# Fitting a nanobody to ribosomal protein uL29

A glutamate on one of the target's helices faces the tip of the starting nanobody's CDR3 loop, offering a negative charge and oxygens that accept hydrogen bonds. The target is large ribosomal subunit protein uL29 from an Armatimonadota bacterium. All structures and binding effects here are computed, not measured.

Target sequence: MSNKSIRALREKSDVELEQALQSAREALYRHRSDQALRRLEDPNAISKRRKEIARILTLQRERQLAKEQS

Starting nanobody: QVQLVESGGGLVQAGGSLRLSCAASGRTSSLYYMAWFRQAPGKEREFVAAVDSYGNTYYADSVKGRFTISRDNAKNTVFLQMNSLKPEDTAVYYCAASSSVLGPRSEEDYDYWGQGTQVTVSS

A model of the two together, with the target as the first chain:
């Protein structure tokens, strides 16, 4: 995970961040299904999606707290 | 496993237009970004344009207003309409795709790559 990738997340609008979250959750579900069927080609796919989801959720919480403090 | 196949490259006069296509096949349902990169001889590969699965588009500054990216999710196909072409647009154009949501502009975030299609713009 590069600093460029993390910075790209912070540049997303609230709408884009929610869209990214929805997509990452759908991908995670499909990766877990693929793993159960022994069809998962990238052994790190589940871990990658989980880390992406966690970062998005953290960023959304930071934005919510910033709005509440204004 | 995703395969990407580019088409539409060729030789064109400066000021002309070309339309590139990239068809994705295989396990395409988790793809989030589809993008175009290009590499001129002796230069690093650079970002050109991307579109996500929601239709948000992203462009390199050097192509804004001249290039338009679009995506047909039903056919898993991405297009690059290139207008007002200049000799500096001469490059091999690569289609790329990713399941990652992290960012459209960095080549390290893309998991799948096509073989490339040559675009040559003569003066």
């Amino acid at each position: 995970m590069s600093n460029k990738s993390i910075r790209a997340l912070r540049e997303k609008s609230d709408v884009e961040l929610e869209q990214a979250l929805q997509s990452a959750r759908e991908a995670l579900y499909r990766h877990r299904s693929d793993q159960a069927l022994r069809r998962l080609e990238d052994p790190n796919a589940i871990s990658k999606r989980r880390k992406e989801i966690a970062r998005i959720l953290t960023l959304q919480r930071e934005r919510q707290l910033a709005k509440e403090q204004s | 496993q995703v395969q990407l196949v580019e088409s539409g490259g060729g030789l064109v006069q400066a000021g002309g237009s070309l339309r590139l296509s990239c068809a994705a096949s295989g396990r395409t349902s988790s793809l989030y970004y589809m993008a175009w990169f290009r590499q001129a001889p002796g230069k690093e590969r650079e970002f050109v344009a991307a579109v996500d699965s929601y239709g948000n588009t992203y462009y390199a500054d050097s192509v804004k207003g001249r290039f338009t990216i679009s995506r047909d999710n039903a056919k898993n196909t991405v297009f690059l309409q290139m207008n007002s072409l200049k000799p500096e647009d001469t490059a091999v154009y690569y289609c790329a795709a990713s399941s990652s949501v992290l960012g459209p502009r960095s080549e390290e975030d893309y998991d799948y790559w096509g073989q490339g299609t040559q675009v040559t713009v003569s003066s």

Numbering is sequential along each chain, without an antibody scheme. Mutated residues belong to the nanobody, and the residues they touch belong to the target. Each design is compared with the parent sequence, meaning the best so far.

## The CDR3 tip and neighbouring tyrosines

In CDR3, Leu102 rests against the target's Met1, Ser5, Leu9 and Glu52, while Ser106 grazes Lys4. Which way does L102G/S106P move binding?

Result: Predicted binding holds level, so the parent stays. Gly102 makes only faint contacts, Pro106 packs against Lys4, and the backbone of the binder's Val101 gains a hydrogen bond to Glu52. Gains and losses may cancel.

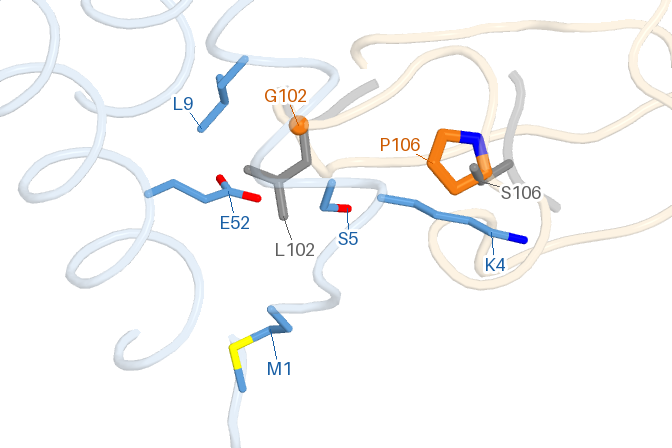
L102G/S106P beside Met1, Lys4, Ser5, Leu9 and Glu52, with old side chains gray, new ones orange and target residues blue. These views use one predicted model apiece and draw its polar contacts as dashes; a bond that most other predictions lack is treated as absent in the text.

Tyr54 in CDR2 lies against the target's Gln19. Is the binder improved by Y54F, which removes its hydroxyl?

Result: It appears not; predicted binding worsens. The pose shifts, taking Phe54 to Ala27 and Arg30 and the binder's Leu102 off Ser5. The rearrangement may matter more than the hydroxyl itself.

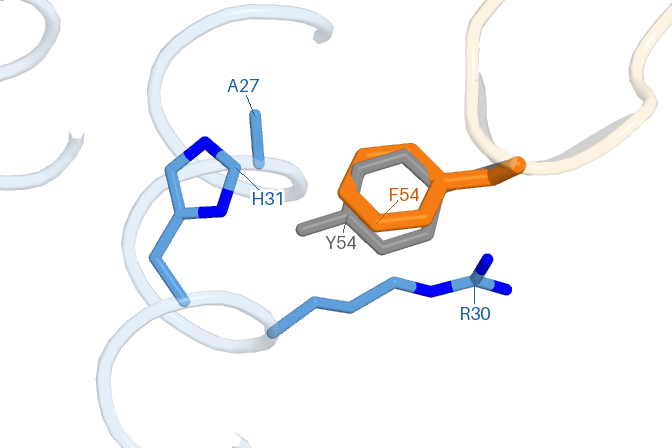
Y54F near Ala27, Arg30 and His31, with the old binder laid onto the new pose.

Tyr33 in CDR1 hydrogen-bonds to the target's Lys12, and Glu108 in CDR3 brushes Ser2 and Lys4. Does Y33S/E108G raise binding?

Result: It doesn't; it lowers it in the prediction. Ser33 finds no steady partner, Gly108 only skims the target, and the binder's Val101 no longer packs against Glu52 in the shifted pose. Serine is probably too short to reach Lys12, though either mutation could be responsible.

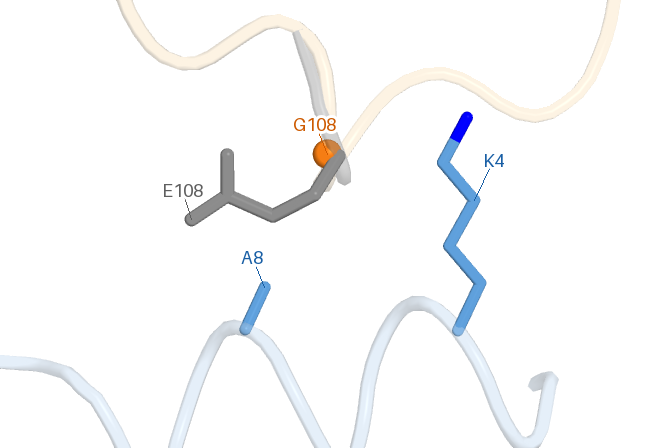
E108G near Lys4 and Ala8, with the old binder laid onto the new pose.

Leu102 still spans the target's Met1, Ser5, Leu9 and Glu52. Would you expect L102A to loosen the binder's hold?

Result: No, the modelled hold tightens, and this design becomes the parent. Ala102 keeps only the packing against Ser5. Lost contacts cannot explain a gain, but a smaller side chain may let the loop settle more comfortably.

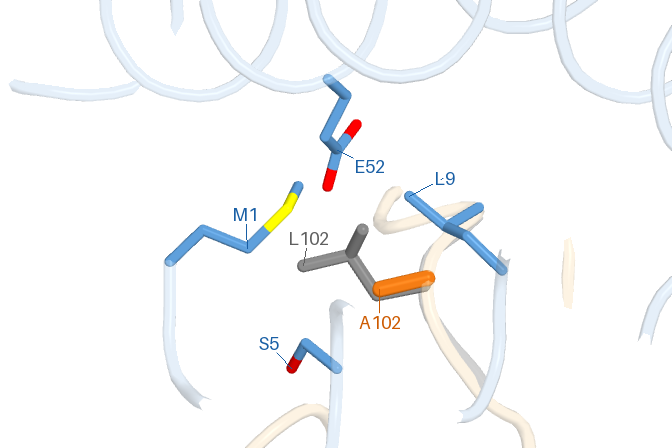
L102A beside Met1, Ser5, Leu9 and Glu52.

With Ala102 in place, Tyr54 still leans on the target's Gln19. Does Y54F now hold on more tightly?

Result: Seemingly not; the predicted grip stays similar, and the parent is kept. Phe54 remains on Gln19, and the backbone of the binder's Val101 gains a hydrogen bond to Lys12. The hydroxyl seems dispensable here, so a mutation's effect can depend on its background.

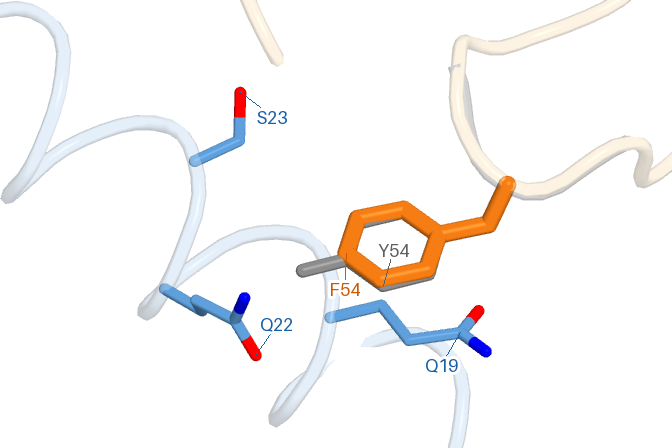
Y54F beside Gln19, Gln22 and Ser23.

Tyr54 covers the target's Gln19, and Val101 in CDR3 nestles against Ala20, Ala24 and Glu52. In which direction does Y54R/V101L take binding?

Result: Predicted binding deteriorates sharply, and no reliable pose emerges. Leucine may overfill the space by the alanines, or arginine may substitute poorly for a ring; this pair cannot tell us which.

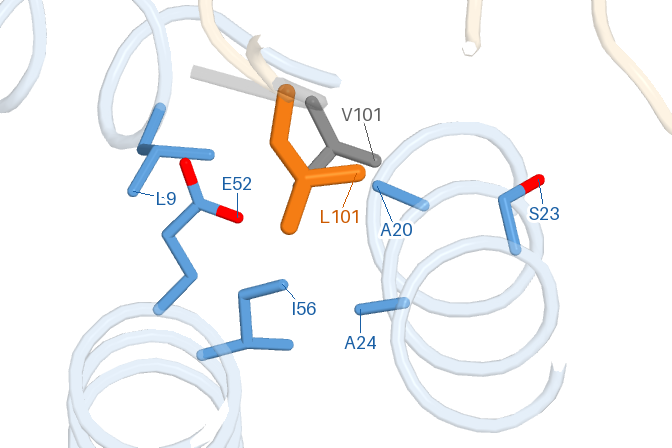
V101L among Leu9, Ala20, Ser23, Ala24, Glu52 and Ile56.

## CDR3 along the target's N-terminus

Ala102 touches the target's Ser5, and Glu108 hydrogen-bonds to Ser2. Is A102S/E108Y an improvement?

Result: It appears not; computed binding is far worse. Ser102 only grazes Leu9 and Lys12, while Tyr108 skims Lys4 and Ala8. A polar group near leucine could be costly, as could losing an acid near lysine.

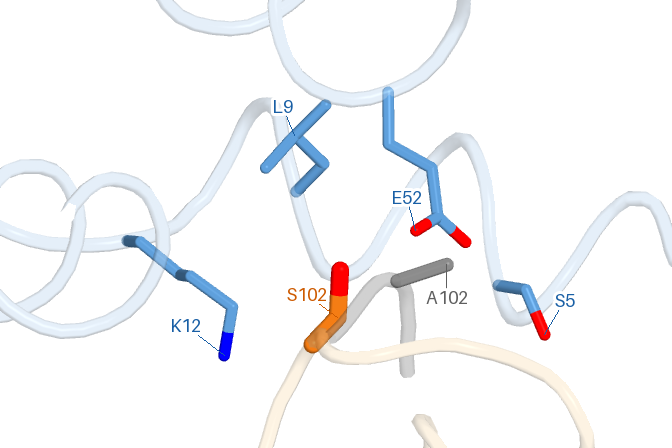
A102S near Ser5, Leu9, Lys12 and Glu52.

Ser106 makes slight contact with the target's Lys4, and Asp111, also in CDR3, has no steady partner. Does S106Q/D111I raise binding?

Result: It does in the prediction, and both mutations join the parent. Gln106 packs against Lys4 and Ile111 against Asp42. The backbone of the binder's Val101 bonds to Lys12 and Glu52, although its Glu108 releases Ser2. Longer reach at 106 and removal of an acid near Asp42 are both plausible contributors.

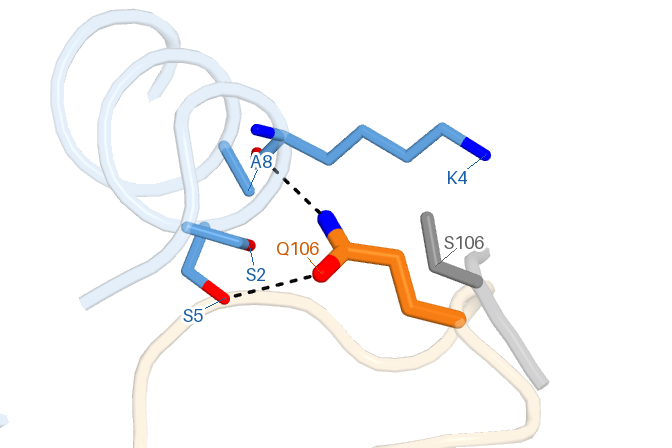
S106Q beside Ser2, Lys4, Ser5 and Ala8.

## CDR1 and the flanks of CDR3

Tyr33 hydrogen-bonds to the target's Lys12. Would you expect Y33W to loosen the hold?

Result: Yes, the modelled hold loosens greatly. The binder adopts a different pose, with Trp33 lacking any steady contact. Tryptophan and serine both fail to keep the Lys12 bond, suggesting that tyrosine places a hydroxyl at just the distance needed.

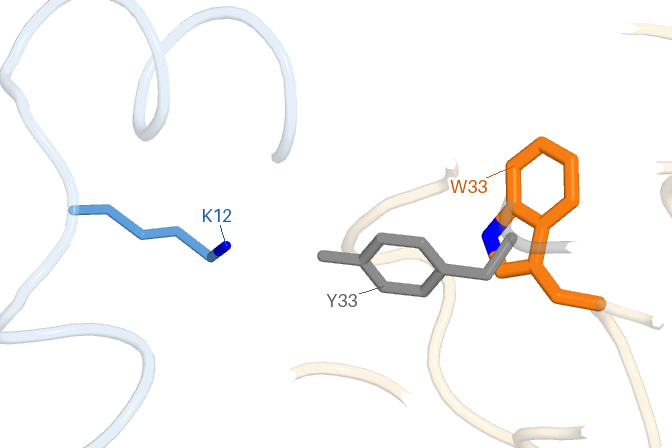
Y33W near Lys12.

Arg27 in CDR1 forms a salt bridge with the target's Asp34 but also presses against the like-charged Arg39. Does the R27I design hold on more tightly?

Result: Seemingly not; its predicted grip is similar, and the parent stands. Ile27 packs against Arg39, and the backbone of the binder's Val2 bonds to Glu41. Losing an attraction and a repulsion together may balance out.

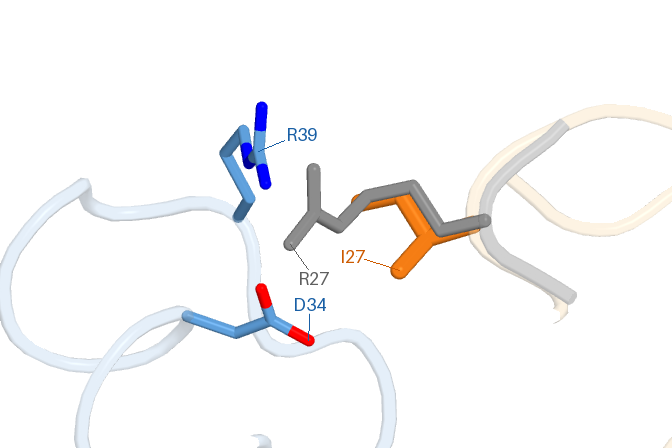
R27I beside Asp34 and Arg39.

Tyr32 in CDR1 rests on the target's Ser23, while Ser99 in CDR3 only brushes His31, Arg49 and Glu52. Which way does binding go with Y32H/S99F?

Result: Predicted binding improves, making this the new parent. His32 keeps the packing on Ser23 and adds a hydrogen bond to it, while Phe99 lies against Arg30 and His31. Aromatic rings suit such flat side chains, so Phe99 may fill underused space, but neither mutation can be credited alone.

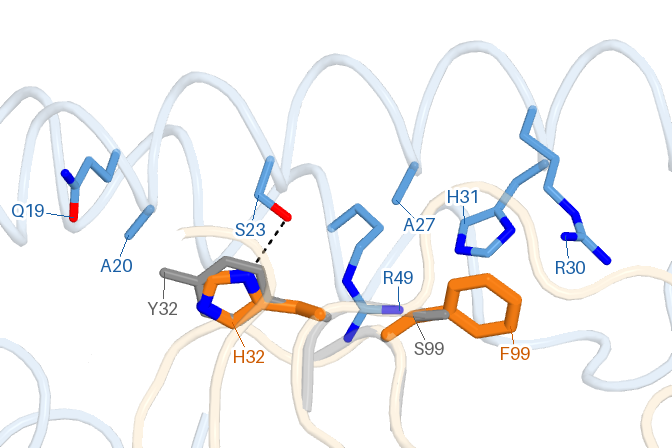
Y32H/S99F among Gln19, Ala20, Ser23, Ala27, Arg30, His31 and Arg49.

Ser29 in CDR1 hydrogen-bonds to the target's Arg30 through side chain and backbone. Tyr112 in CDR3 packs on and hydrogen-bonds to Glu41. Is the binder improved by S29A/Y112W?

Result: It appears not; predicted binding worsens. Ala29 merely packs against Arg30, Trp112 hardly reaches Glu41, and the binder's Ser30 and Phe99 come off Arg30. Each mutation removes a bonding hydroxyl, a likely source of the loss.

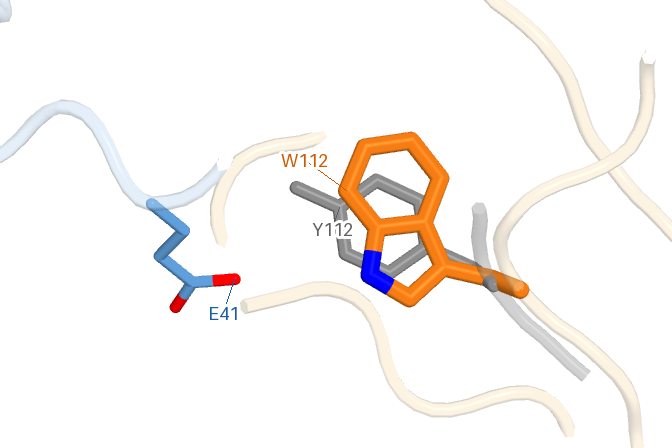
Y112W beside Glu41.

Arg27 pairs with the target's Asp34 and bonds through its backbone to Arg30, close to the positive charges of Arg30 and Arg39. The binder's Ser30 touches Ala27 and Arg30. Does R27D/S30P raise binding?

Result: It doesn't; computed binding falls. Asp27 makes a salt bridge with Arg30, and Pro30 packs on Glu26, Ala27 and Arg30. However, the Asp34 bridge goes, as does the side-chain bond from the binder's Ser29 to Arg30. The new charge pair apparently cannot offset the disturbance, to which proline's rigidity may contribute.

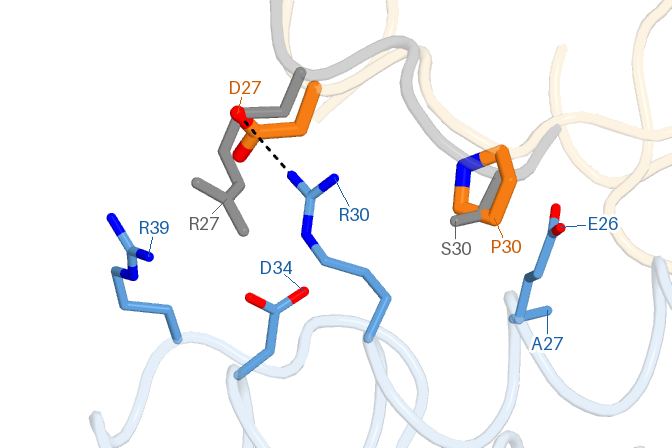
R27D/S30P near Glu26, Ala27, Arg30, Asp34 and Arg39.

The binder's Ser30 lies against the target's Ala27 and Arg30, and Phe99 against Arg30 and His31. Would you expect S30A/F99Y to loosen the hold?

Result: No, the modelled hold is about the same, and the parent remains. Ala30 keeps serine's contacts, while Tyr99 packs on His31 and Arg49. A small side chain seems sufficient at binder position 30.

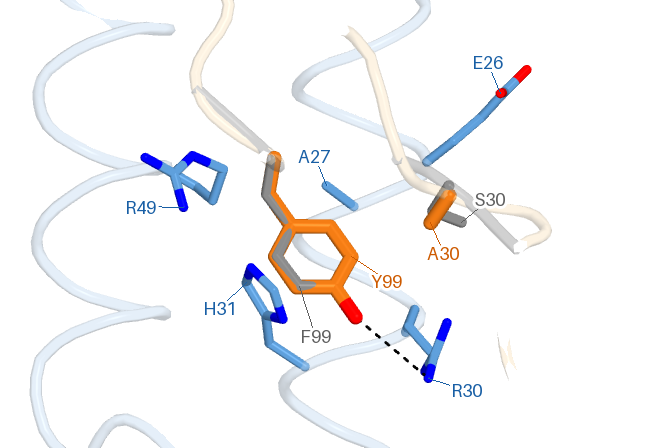
S30A/F99Y near Glu26, Ala27, Arg30, His31 and Arg49.

Does F99Y alone, adding a hydroxyl to the ring on the target's Arg30 and His31, give a tighter grip?

Result: Seemingly not; the predicted grip stays similar, so Phe99 is retained. Tyr99 touches Ala27, His31 and Arg49, and the binder's Ser29 again loses its backbone bond to Arg30. Either ring appears to serve, and the matching outcome suggests that S30A is roughly neutral.

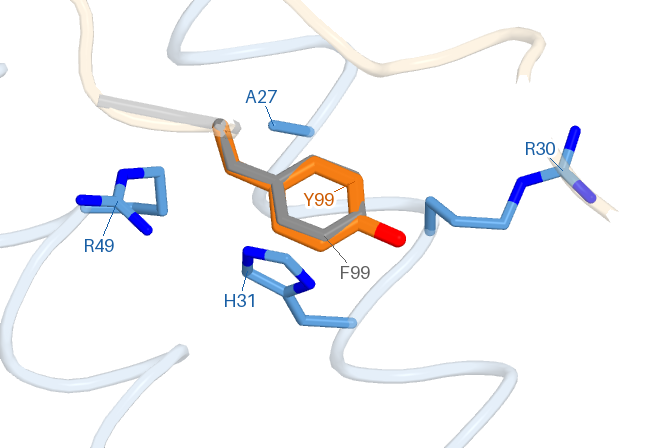
F99Y beside Ala27, Arg30, His31 and Arg49.

## Loop contacts along the helical face

Tyr54 packs on the target's Gln19, and Tyr112 hydrogen-bonds to Glu41. In which direction does Y54I/Y112M move binding?

Result: Predicted binding deteriorates. Ile54 still touches Gln19, but Met112 has no steady contact, and the binder's Phe99 leaves Arg30. Both replacements of Tyr112 forfeit the Glu41 bond, which hints at its value, though neither is tested alone.

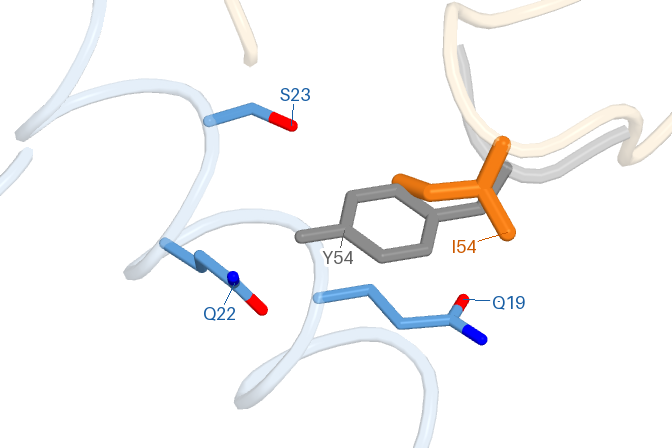
Y54I beside Gln19, Gln22 and Ser23.

Val101 sits against the target's Ala20, Ser23, Ala24 and Glu52, with its backbone bonded to Glu52. Is V101D an improvement?

Result: It appears not; computed binding is far worse, with no trustworthy pose. Aspartate would probably bury a charge against the alanines while repelling Glu52.

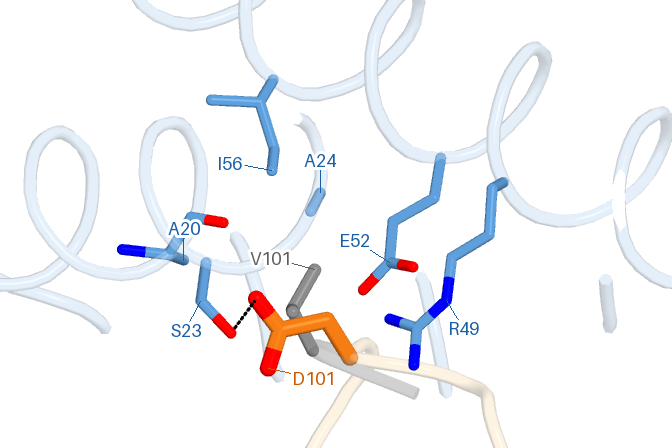
V101D among Ala20, Ser23, Ala24, Arg49, Glu52 and Ile56.

The binder's Ser30 meets the target's Ala27 and Arg30, and Gly103 in CDR3 grazes Ala8. Does S30Q/G103E raise binding?

Result: It doesn't; predicted binding drops steeply, and the binder cannot be placed with confidence. Either larger side chain may crowd the interface, and losing glycine may also restrict the loop's shape.

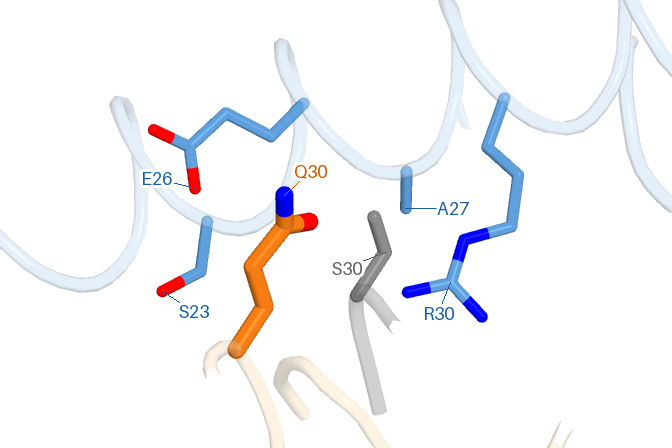
S30Q near Ser23, Glu26, Ala27 and Arg30.

Tyr54 rests on the target's Gln19, and Ser100 in CDR3 hydrogen-bonds to Glu52. Would you expect Y54W/S100R to loosen the hold?

Result: Yes, the modelled hold loosens greatly, leaving no dependable pose. Arginine complements Glu52 in charge but may not fit where serine does, and tryptophan adds bulk of its own. Their effects cannot be separated.

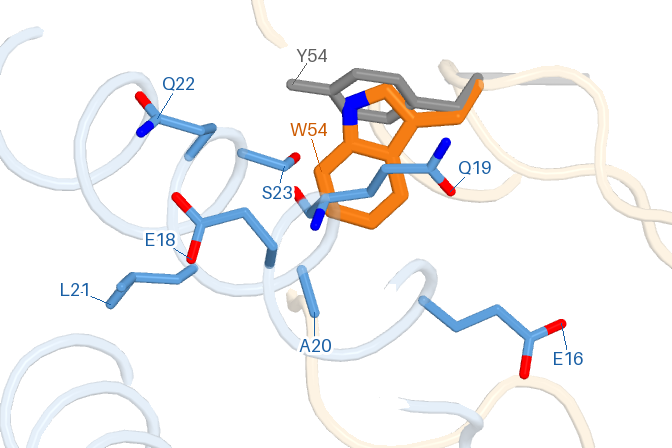
Y54W near Glu16, Gln19, Ala20, Gln22 and Ser23, with the variant laid onto the earlier pose.

## What this surface asks of a binder

The best design carries Y32H/S99F/L102A/S106Q/D111I. It is predicted to bind far better than the starting nanobody, with a confidently modelled interface.

Its sequence: QVQLVESGGGLVQAGGSLRLSCAASGRTSSLHYMAWFRQAPGKEREFVAAVDSYGNTYYADSVKGRFTISRDNAKNTVFLQMNSLKPEDTAVYYCAASFSVAGPRQEEDYIYWGQGTQVTVSS

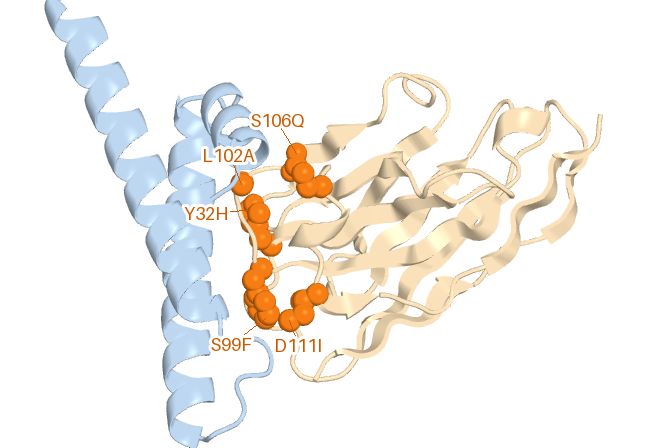
The whole final complex, with the target pale blue, the binder pale orange and side chains that differ from the start as orange spheres.

The predictions favor a compact CDR3 tip: Ser100 bonding to the target's Glu52, a small nonpolar Val101 against Ala20 and Ala24, and alanine over leucine at 102, beside Ser5 and Leu9. Next to it, they favor phenylalanine or tyrosine at binder position 99, against the target's His31.

Around this core, they favor the binder's hydrogen bonds from Tyr33 to Lys12, His32 to Ser23, Ser29 to Arg30 and Tyr112 to Glu41, with a small residue at binder position 30 and tyrosine at 54, on Gln19. Gln106 and Ile111 are supported only as a pair, and Arg27 can give way to isoleucine.

The clearest things to avoid are an acid at binder position 101 and tryptophan at 33. Paired mutations also caution against added bulk at 30, 54, 100, 101 or 103, and against combining serine at 102 with tyrosine at 108.